Client: How can a small helical binder grip a surface that mixes oily side chains with acidic ones? My target is a glutaredoxin domain-containing protein from Caudoviricetes.

The target sequence is: MMYIIYGKKDCAACDQAQKLLERKGVMHNVLKLDEDYDMEHLMEVCETLECVPPRSFPFIVKAFGLPEGEGDYALTLASLQMELGK

The starting minibinder is: DEEFKKFLKKLRFVLFQVVQAFNIIKNKFNEEKKKEAVDQIVQAAKEKFKDYPEKYRKIADEKIEELAKAFQ

Here is the predicted structure of the unmutated complex.
């Protein structure tokens, strides 16, 4: 199980998401817009997940979740906090 | 074919996830634990295509295995 944080430069909420995942010891990677991905990639991810494109960063994807065969899904910072706790 | 195009989009995203997972493990474990983690990632990725016809699953399996070989 792994989280992918789609973030950008100078993003406090992105930093908060990263710090939460670090505290919980969960596998994750932080990607920065125009460094590690572009909006075309992000839009394709949203299409594949059948979710509405995000209005703000971070956009977070939970991948390889359990139980096996469960689909990937998108999260906000707020929903990540609800899933994992503080 | 719309079904195949949909499969290819999913495959691209799954392969991207595999790359992200490999980047996390590349300097974290010794060679034995790295091989175990690679095997787990490969299996989890292949599982995402379990409900596809065999012809599509073969394509996905091949690409995932190629990526795992290239990582080593």
């Amino acid at each position: 199980m792994m989280y992918i944080i789609y973030g950008k430069k100078d993003c406090a909420a992105c930093d908060q998401a990263q710090k939460l995942l670090e505290r919980k010891g969960v596998m994750h990677n932080v990607l920065k817009l125009d460094e590690d991905y572009d909006m075309e990639h992000l839009m394709e991810v949203c299409e594949t997940l059948e979710c509405v494109p995000p209005r703000s960063f971070p956009f977070i994807v939970k991948a390889f979740g359990l139980p096996e065969g469960e689909g990937d899904y998108a999260l906000t910072l707020a929903s990540l906090q609800m899933e994992l706790g503080k | 074919d719309e079904e195949f195009k949909k499969f290819l989009k999913k495959l691209r995203f799954v392969l991207f996830q595999v790359v992200q997972a490999f980047n996390i493990i590349k300097n974290k474990f010794n060679e034995e634990k790295k091989k175990e983690a690679v095997d787990q990632i490969v299996q989890a990725a292949k599982e995402k295509f379990k409900d596809y016809p065999e012809k599509y699953r073969k394509i996905a399996d091949e690409k995932i295995e190629e990526l795992a070989k290239a990582f080593q």

Consultant: It has to cover nonpolar groups without leaving buried charges unpartnered. The structures and binding effects here are all predictions, so experiments might show otherwise.

Client: The binder's Lys9 forms a salt bridge with target Glu47. Is the lysine 9 to arginine candidate a poorer binder?

Consultant: No, it is predicted to bind better, and becomes the parent sequence, on which further substitutions are made. Arg9 keeps the bridge and also lies against target Glu44 and Glu47. Its broad guanidinium group probably suits this acidic helix.

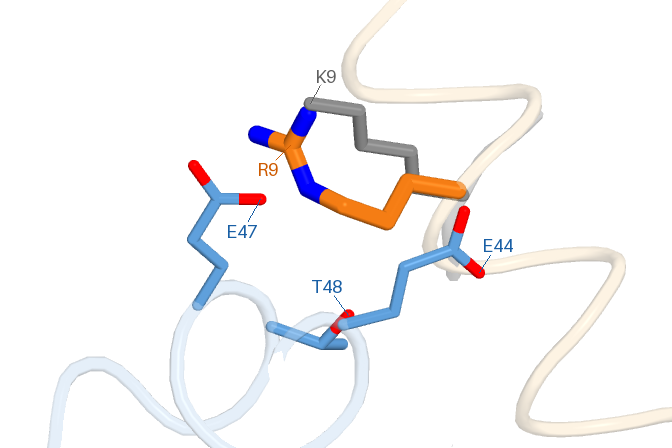
Lysine 9 to arginine, with the old side chain gray, the new one orange, and target Glu44, Glu47 and Thr48 blue. The close-ups each come from a single predicted structure, whose polar contacts are dashed; the discussion ignores those that don't recur across predictions.

Client: Gln20, also in the binder's first helix, touches target Met2, Ile4 and Leu31 and hydrogen-bonds to Asn29. Does glutamine 20 to serine favour binding or disfavour it?

Consultant: It strongly disfavours predicted binding. Ser20 reaches only Met2, and seems too short to span these target strands.

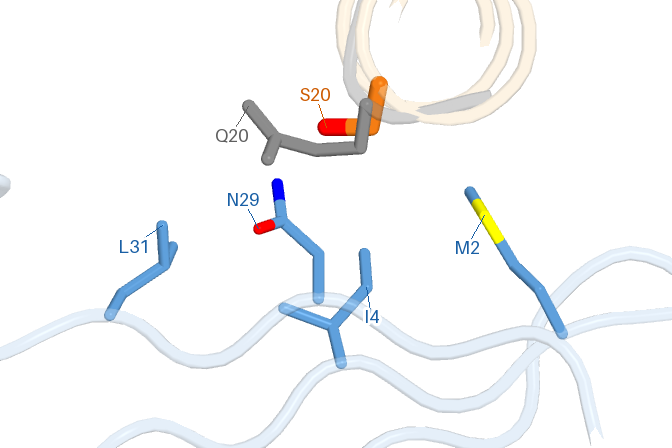
Glutamine 20 to serine, beside target Met2, Ile4, Asn29 and Leu31.

Client: Binder Phe16 meets target Tyr6, Leu31 and His41, while Lys48, in the binder's second helix, touches target Phe64 and pairs with Asp72. Is binding lost with phenylalanine 16 to serine plus lysine 48 to tyrosine?

Consultant: Yes, predicted binding declines sharply, and no reliable bound arrangement emerges. Losing either the ring or the salt bridge could be responsible.

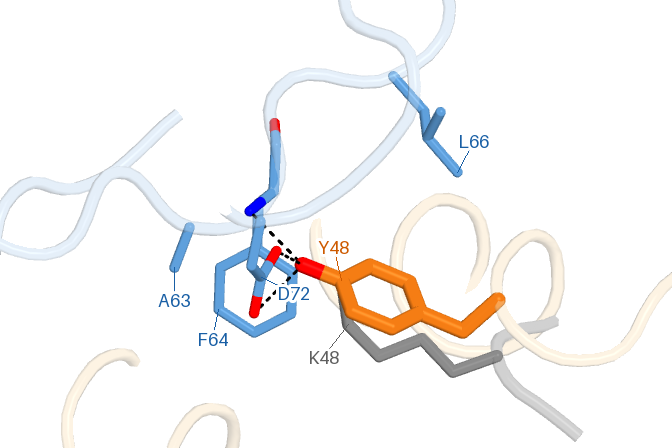
Lysine 48 to tyrosine, beside target Ala63, Phe64, Leu66 and Asp72.

Client: Return to binder Gln20 and its hydrogen bond with target Asn29. Explain what glutamine 20 to glutamate does.

Consultant: It severely impairs modelled binding, leaving the binder's placement uncertain. Glutamate has similar reach, so the likely cost is a negative charge among nonpolar neighbours.

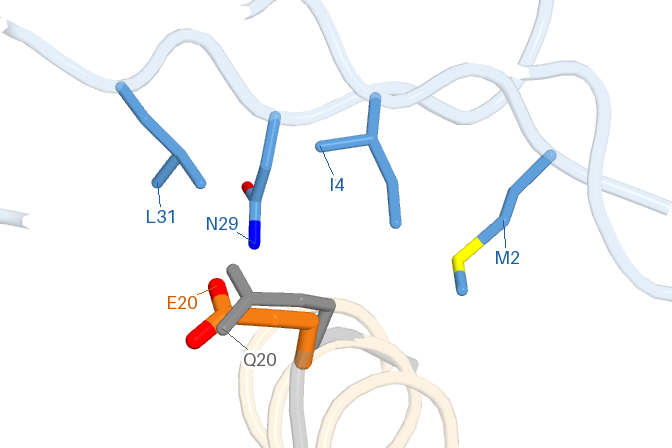
Glutamine 20 to glutamate, overlaid on the earlier pose with target Met2, Ile4, Asn29 and Leu31.

Client: Phenylalanine 16 to tyrosine alters the ring against target Tyr6, Leu31 and His41. Is this candidate a poorer binder?

Consultant: Yes, far poorer in the prediction, with no dependable pose. The site may have no room or partner for the added hydroxyl.

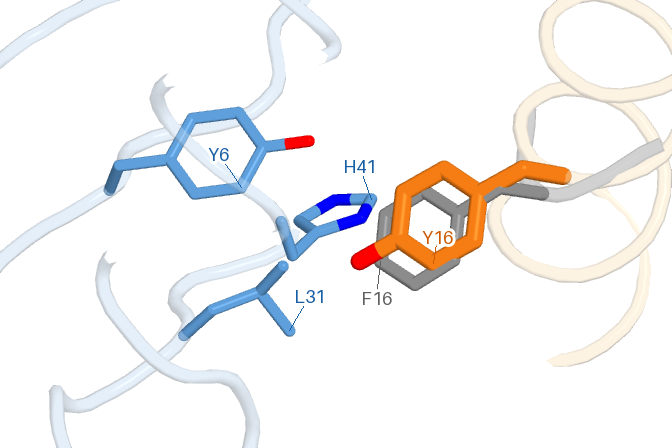
Phenylalanine 16 to tyrosine, beside target Tyr6, Leu31 and His41.

Client: Does glutamine 20 to methionine, removing the amide that bonds to target Asn29, favour binding or disfavour it?

Consultant: Neither, the prediction suggests, so the parent sequence keeps glutamine. Met20 touches the same target residues without the hydrogen bond. Taken with serine and glutamate, this suggests that length and neutrality matter most here.

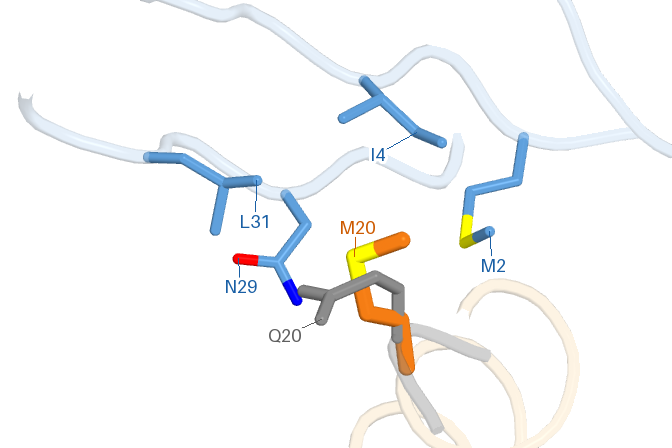
Glutamine 20 to methionine, beside target Met2, Ile4, Asn29 and Leu31.

Client: Binder Phe13 rests on Val45, Thr48 and Leu49 of the target. Is binding lost with phenylalanine 13 to valine?

Consultant: No, predicted binding improves, and valine joins the parent sequence. Val13 meets target Glu44 and Val45, while binder Lys10 reaches target Thr48 and binder Ala21 reaches target Phe64. A compact side chain may let the helix settle more snugly.

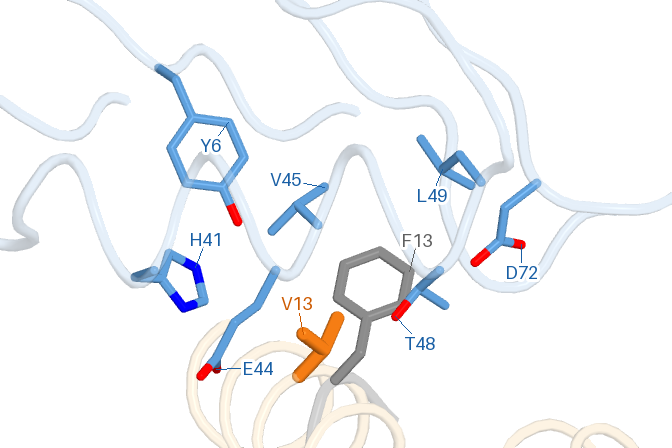
Phenylalanine 13 to valine, with nearby target residues including Glu44, Val45, Thr48 and Leu49.

Client: With that valine against target Glu44 and Val45, explain what valine 13 to leucine does.

Consultant: It impairs computed binding, so valine stays. Leu13 touches only target Thr48, and binder Ala21 loses target Phe64. The extra length may undo the closer seating.

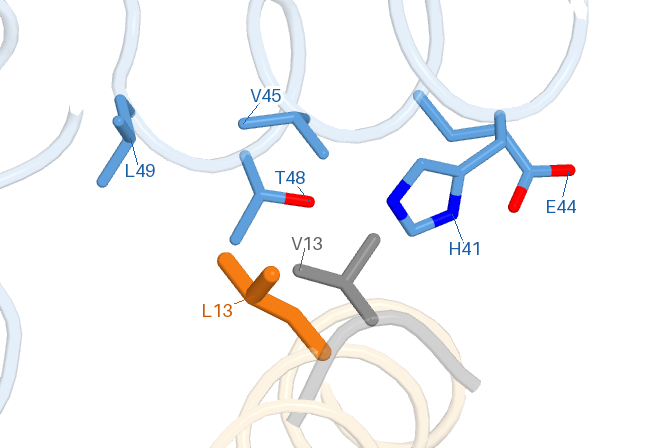
Valine 13 to leucine, beside target His41, Glu44, Val45, Thr48 and Leu49.

Client: Glu32, in the binder's second helix, has no lasting target contact. Is the glutamate 32 to glycine candidate a poorer binder?

Consultant: No, it is predicted to be equivalent, and is not kept. Gly32 also lacks a partner, and the packing lost elsewhere has no evident cost.

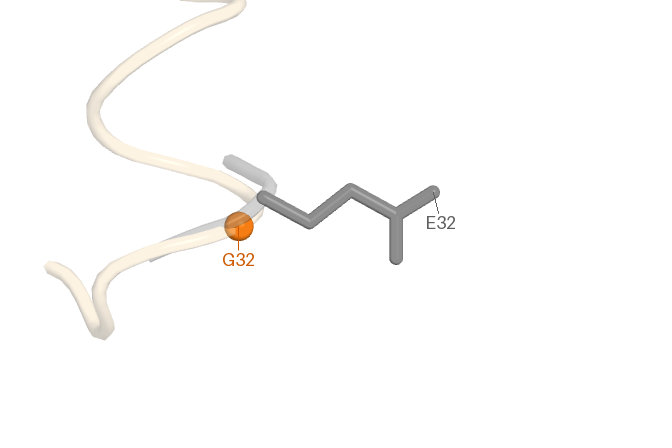
Glutamate 32 to glycine, with no target residue close enough to draw.

Client: Binder Ile24 touches target Met2, Met27, His28 and Asn29, whereas binder Lys35 has no regular partner. Does isoleucine 24 to valine plus lysine 35 to isoleucine favour binding or disfavour it?

Consultant: The pair favours predicted binding, and both enter the parent sequence. Val24 keeps target Met27 and Asn29, while Ile35 stays off the interface. Binder Gln17 gains a hydrogen bond to target Tyr6, and binder Ala44 meets target Leu66, though some other packing is lost. The binder may shift a little, but neither substitution can be credited alone.

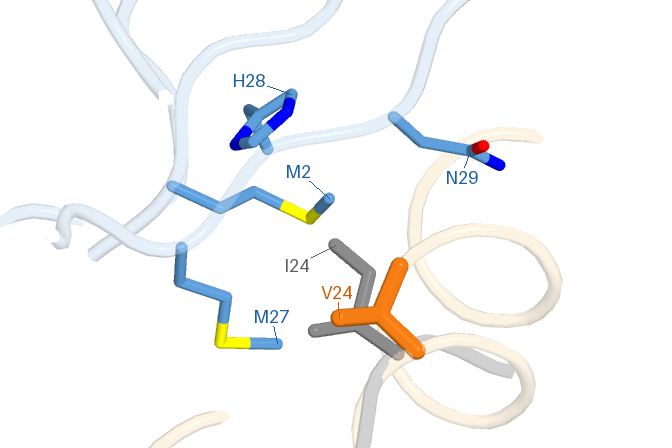
Isoleucine 24 to valine, beside target Met2, Met27, His28 and Asn29.

Client: Lys28, in the binder's first helix, makes no consistent target contact. Is binding lost with lysine 28 to aspartate?

Consultant: No, modelled binding is preserved, and the parent sequence stands. Asp28 is equally unengaged, which probably makes the charge reversal harmless.

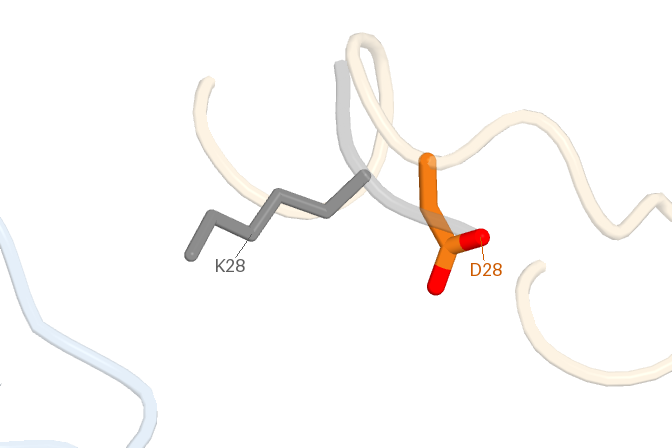
Lysine 28 to aspartate, with no target residue nearby.

Client: Explain what lysine 69 to alanine does, at a third-helix position with no stable hold on the target.

Consultant: It leaves predicted binding about unchanged, presumably because alanine makes no contact either. Lysine stays.

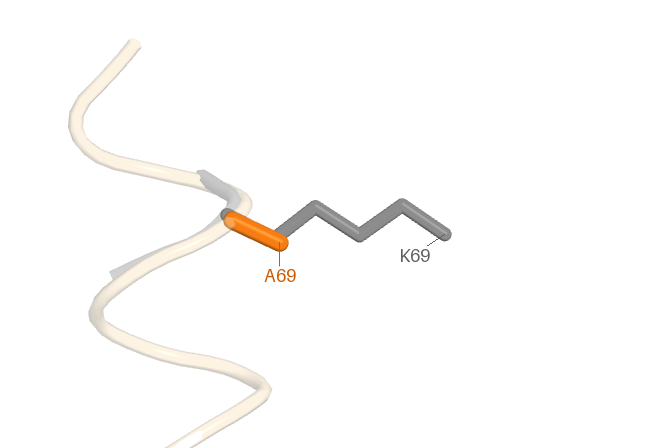
Lysine 69 to alanine, with no target residue in view.

Client: Binder Glu3, early in the first helix, also lacks a target partner. Is the glutamate 3 to alanine candidate a poorer binder?

Consultant: No, it is computed to be equivalent, and is not adopted. Ala3 stays clear of the target, so this charge seems dispensable.

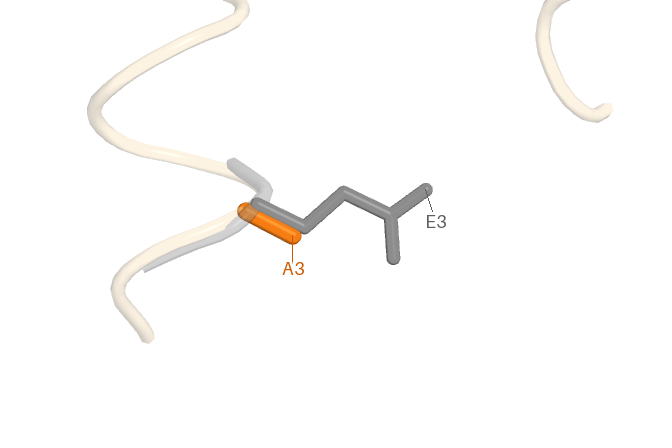
Glutamate 3 to alanine, with no target residue within drawing range.

Client: Binder Phe16 now sits against target Leu31 and His41. Does phenylalanine 16 to glutamine favour binding or disfavour it?

Consultant: It heavily disfavours predicted binding. Gln16 hydrogen-bonds to His41 but gives up Leu31, and the binder's hydrogen bonds to target Tyr6 and Asn29 disappear. A polar contact apparently cannot replace the nonpolar ring.

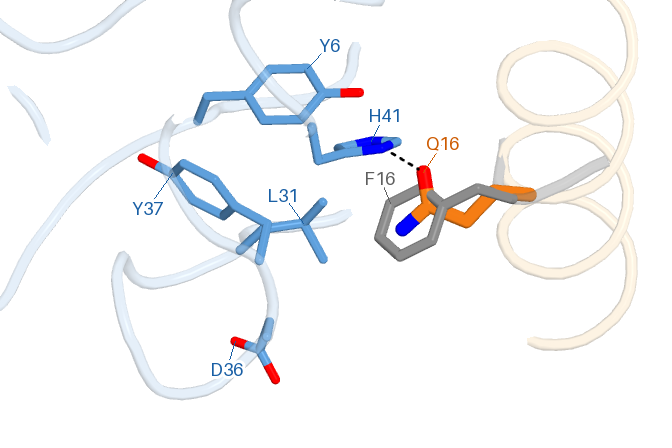
Phenylalanine 16 to glutamine, beside target Tyr6, Leu31, Asp36, Tyr37 and His41.

Client: Asn27, in the binder's first helix, has no persistent target contact. Is binding lost with asparagine 27 to lysine?

Consultant: No, it is expected to be preserved, and the parent sequence is unchanged. Lys27 finds no partner, so its charge likely adds little.

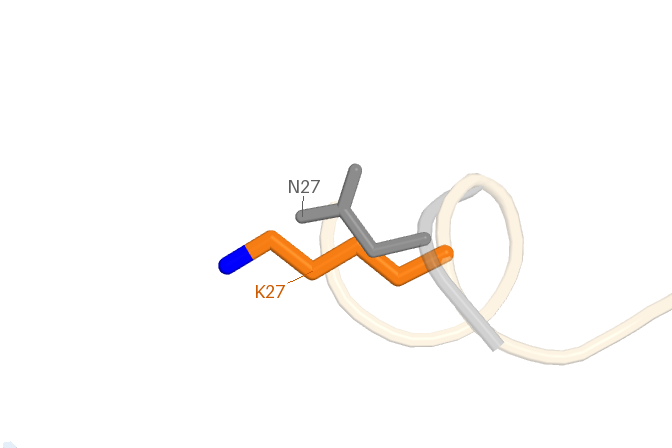
Asparagine 27 to lysine, with no target residue alongside.

Client: Binder Gln17 touches target Ile4 and Phe64 and hydrogen-bonds to Tyr6. Explain what glutamine 17 to isoleucine does.

Consultant: It impairs predicted binding. Ile17 keeps both nonpolar contacts but cannot make the hydrogen bond, a loss that extra packing by its neighbours apparently fails to offset.

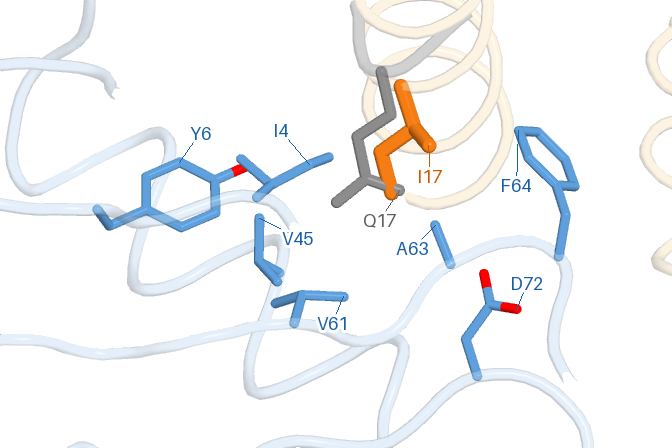
Glutamine 17 to isoleucine, with nearby target residues including Ile4, Tyr6 and Phe64.

Client: Binder Ala21 lies against target Phe64. Is the alanine 21 to tryptophan candidate a poorer binder?

Consultant: Yes, it is modelled as poorer. Trp21 adds target Met1, Met2 and Met27, but binder Gln17 loses its bond to target Tyr6, and binder Ile25 leaves target Met27. The bulky ring probably displaces its neighbours.

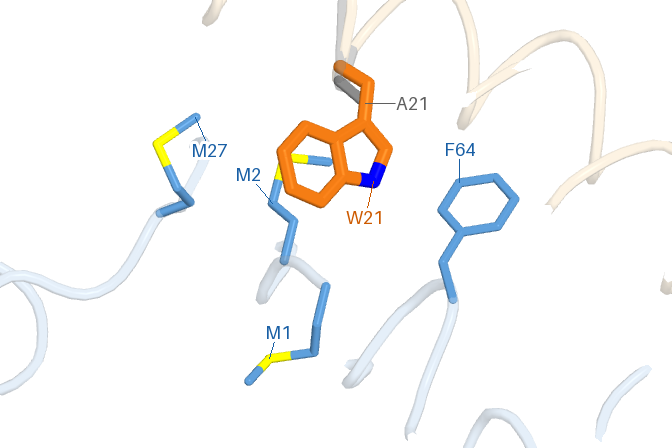
Alanine 21 to tryptophan, beside target Met1, Met2, Met27 and Phe64.

Client: Which candidate is best overall?

Consultant: The one carrying Arg9, Val13, Val24 and Ile35, which is predicted to bind far better than the starting design, with a confidently modelled interface.

Its sequence is: DEEFKKFLRKLRVVLFQVVQAFNVIKNKFNEEKKIEAVDQIVQAAKEKFKDYPEKYRKIADEKIEELAKAFQ

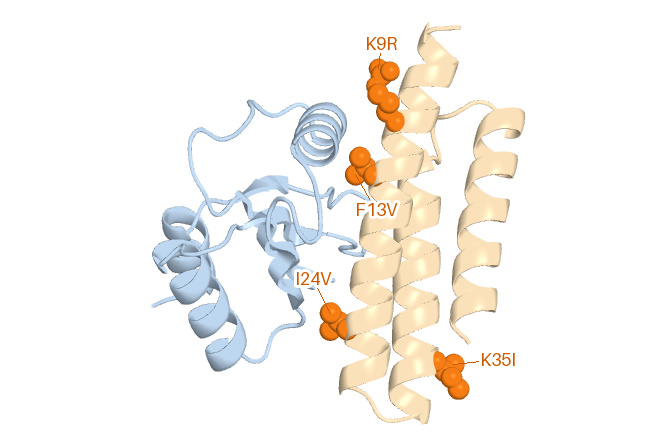
The final complex, with the target pale blue, the binder pale orange and the substituted side chains as orange spheres.

Client: What does this target want from a binder?

Consultant: The predictions favour a first helix that presents positive charge, from Arg9 and Arg12, to target Glu47 and Glu44. Along that helix they favour compact valine at 13, phenylalanine at 16 against target Leu31 and His41, and glutamine at 17 to bond with target Tyr6. Position 20 suits a long, neutral side chain, and 21 a small one. Valine at 24 is supported only together with isoleucine at 35. The second helix covers target Phe64 and pairs Lys48 with target Asp72, though no candidate isolates those contributions.

The predictions argue against polar groups at 16, a short or acidic residue at 20, losing the amide at 17, and extra bulk at 13 or 21. Single substitutions away from the interface make little computed difference.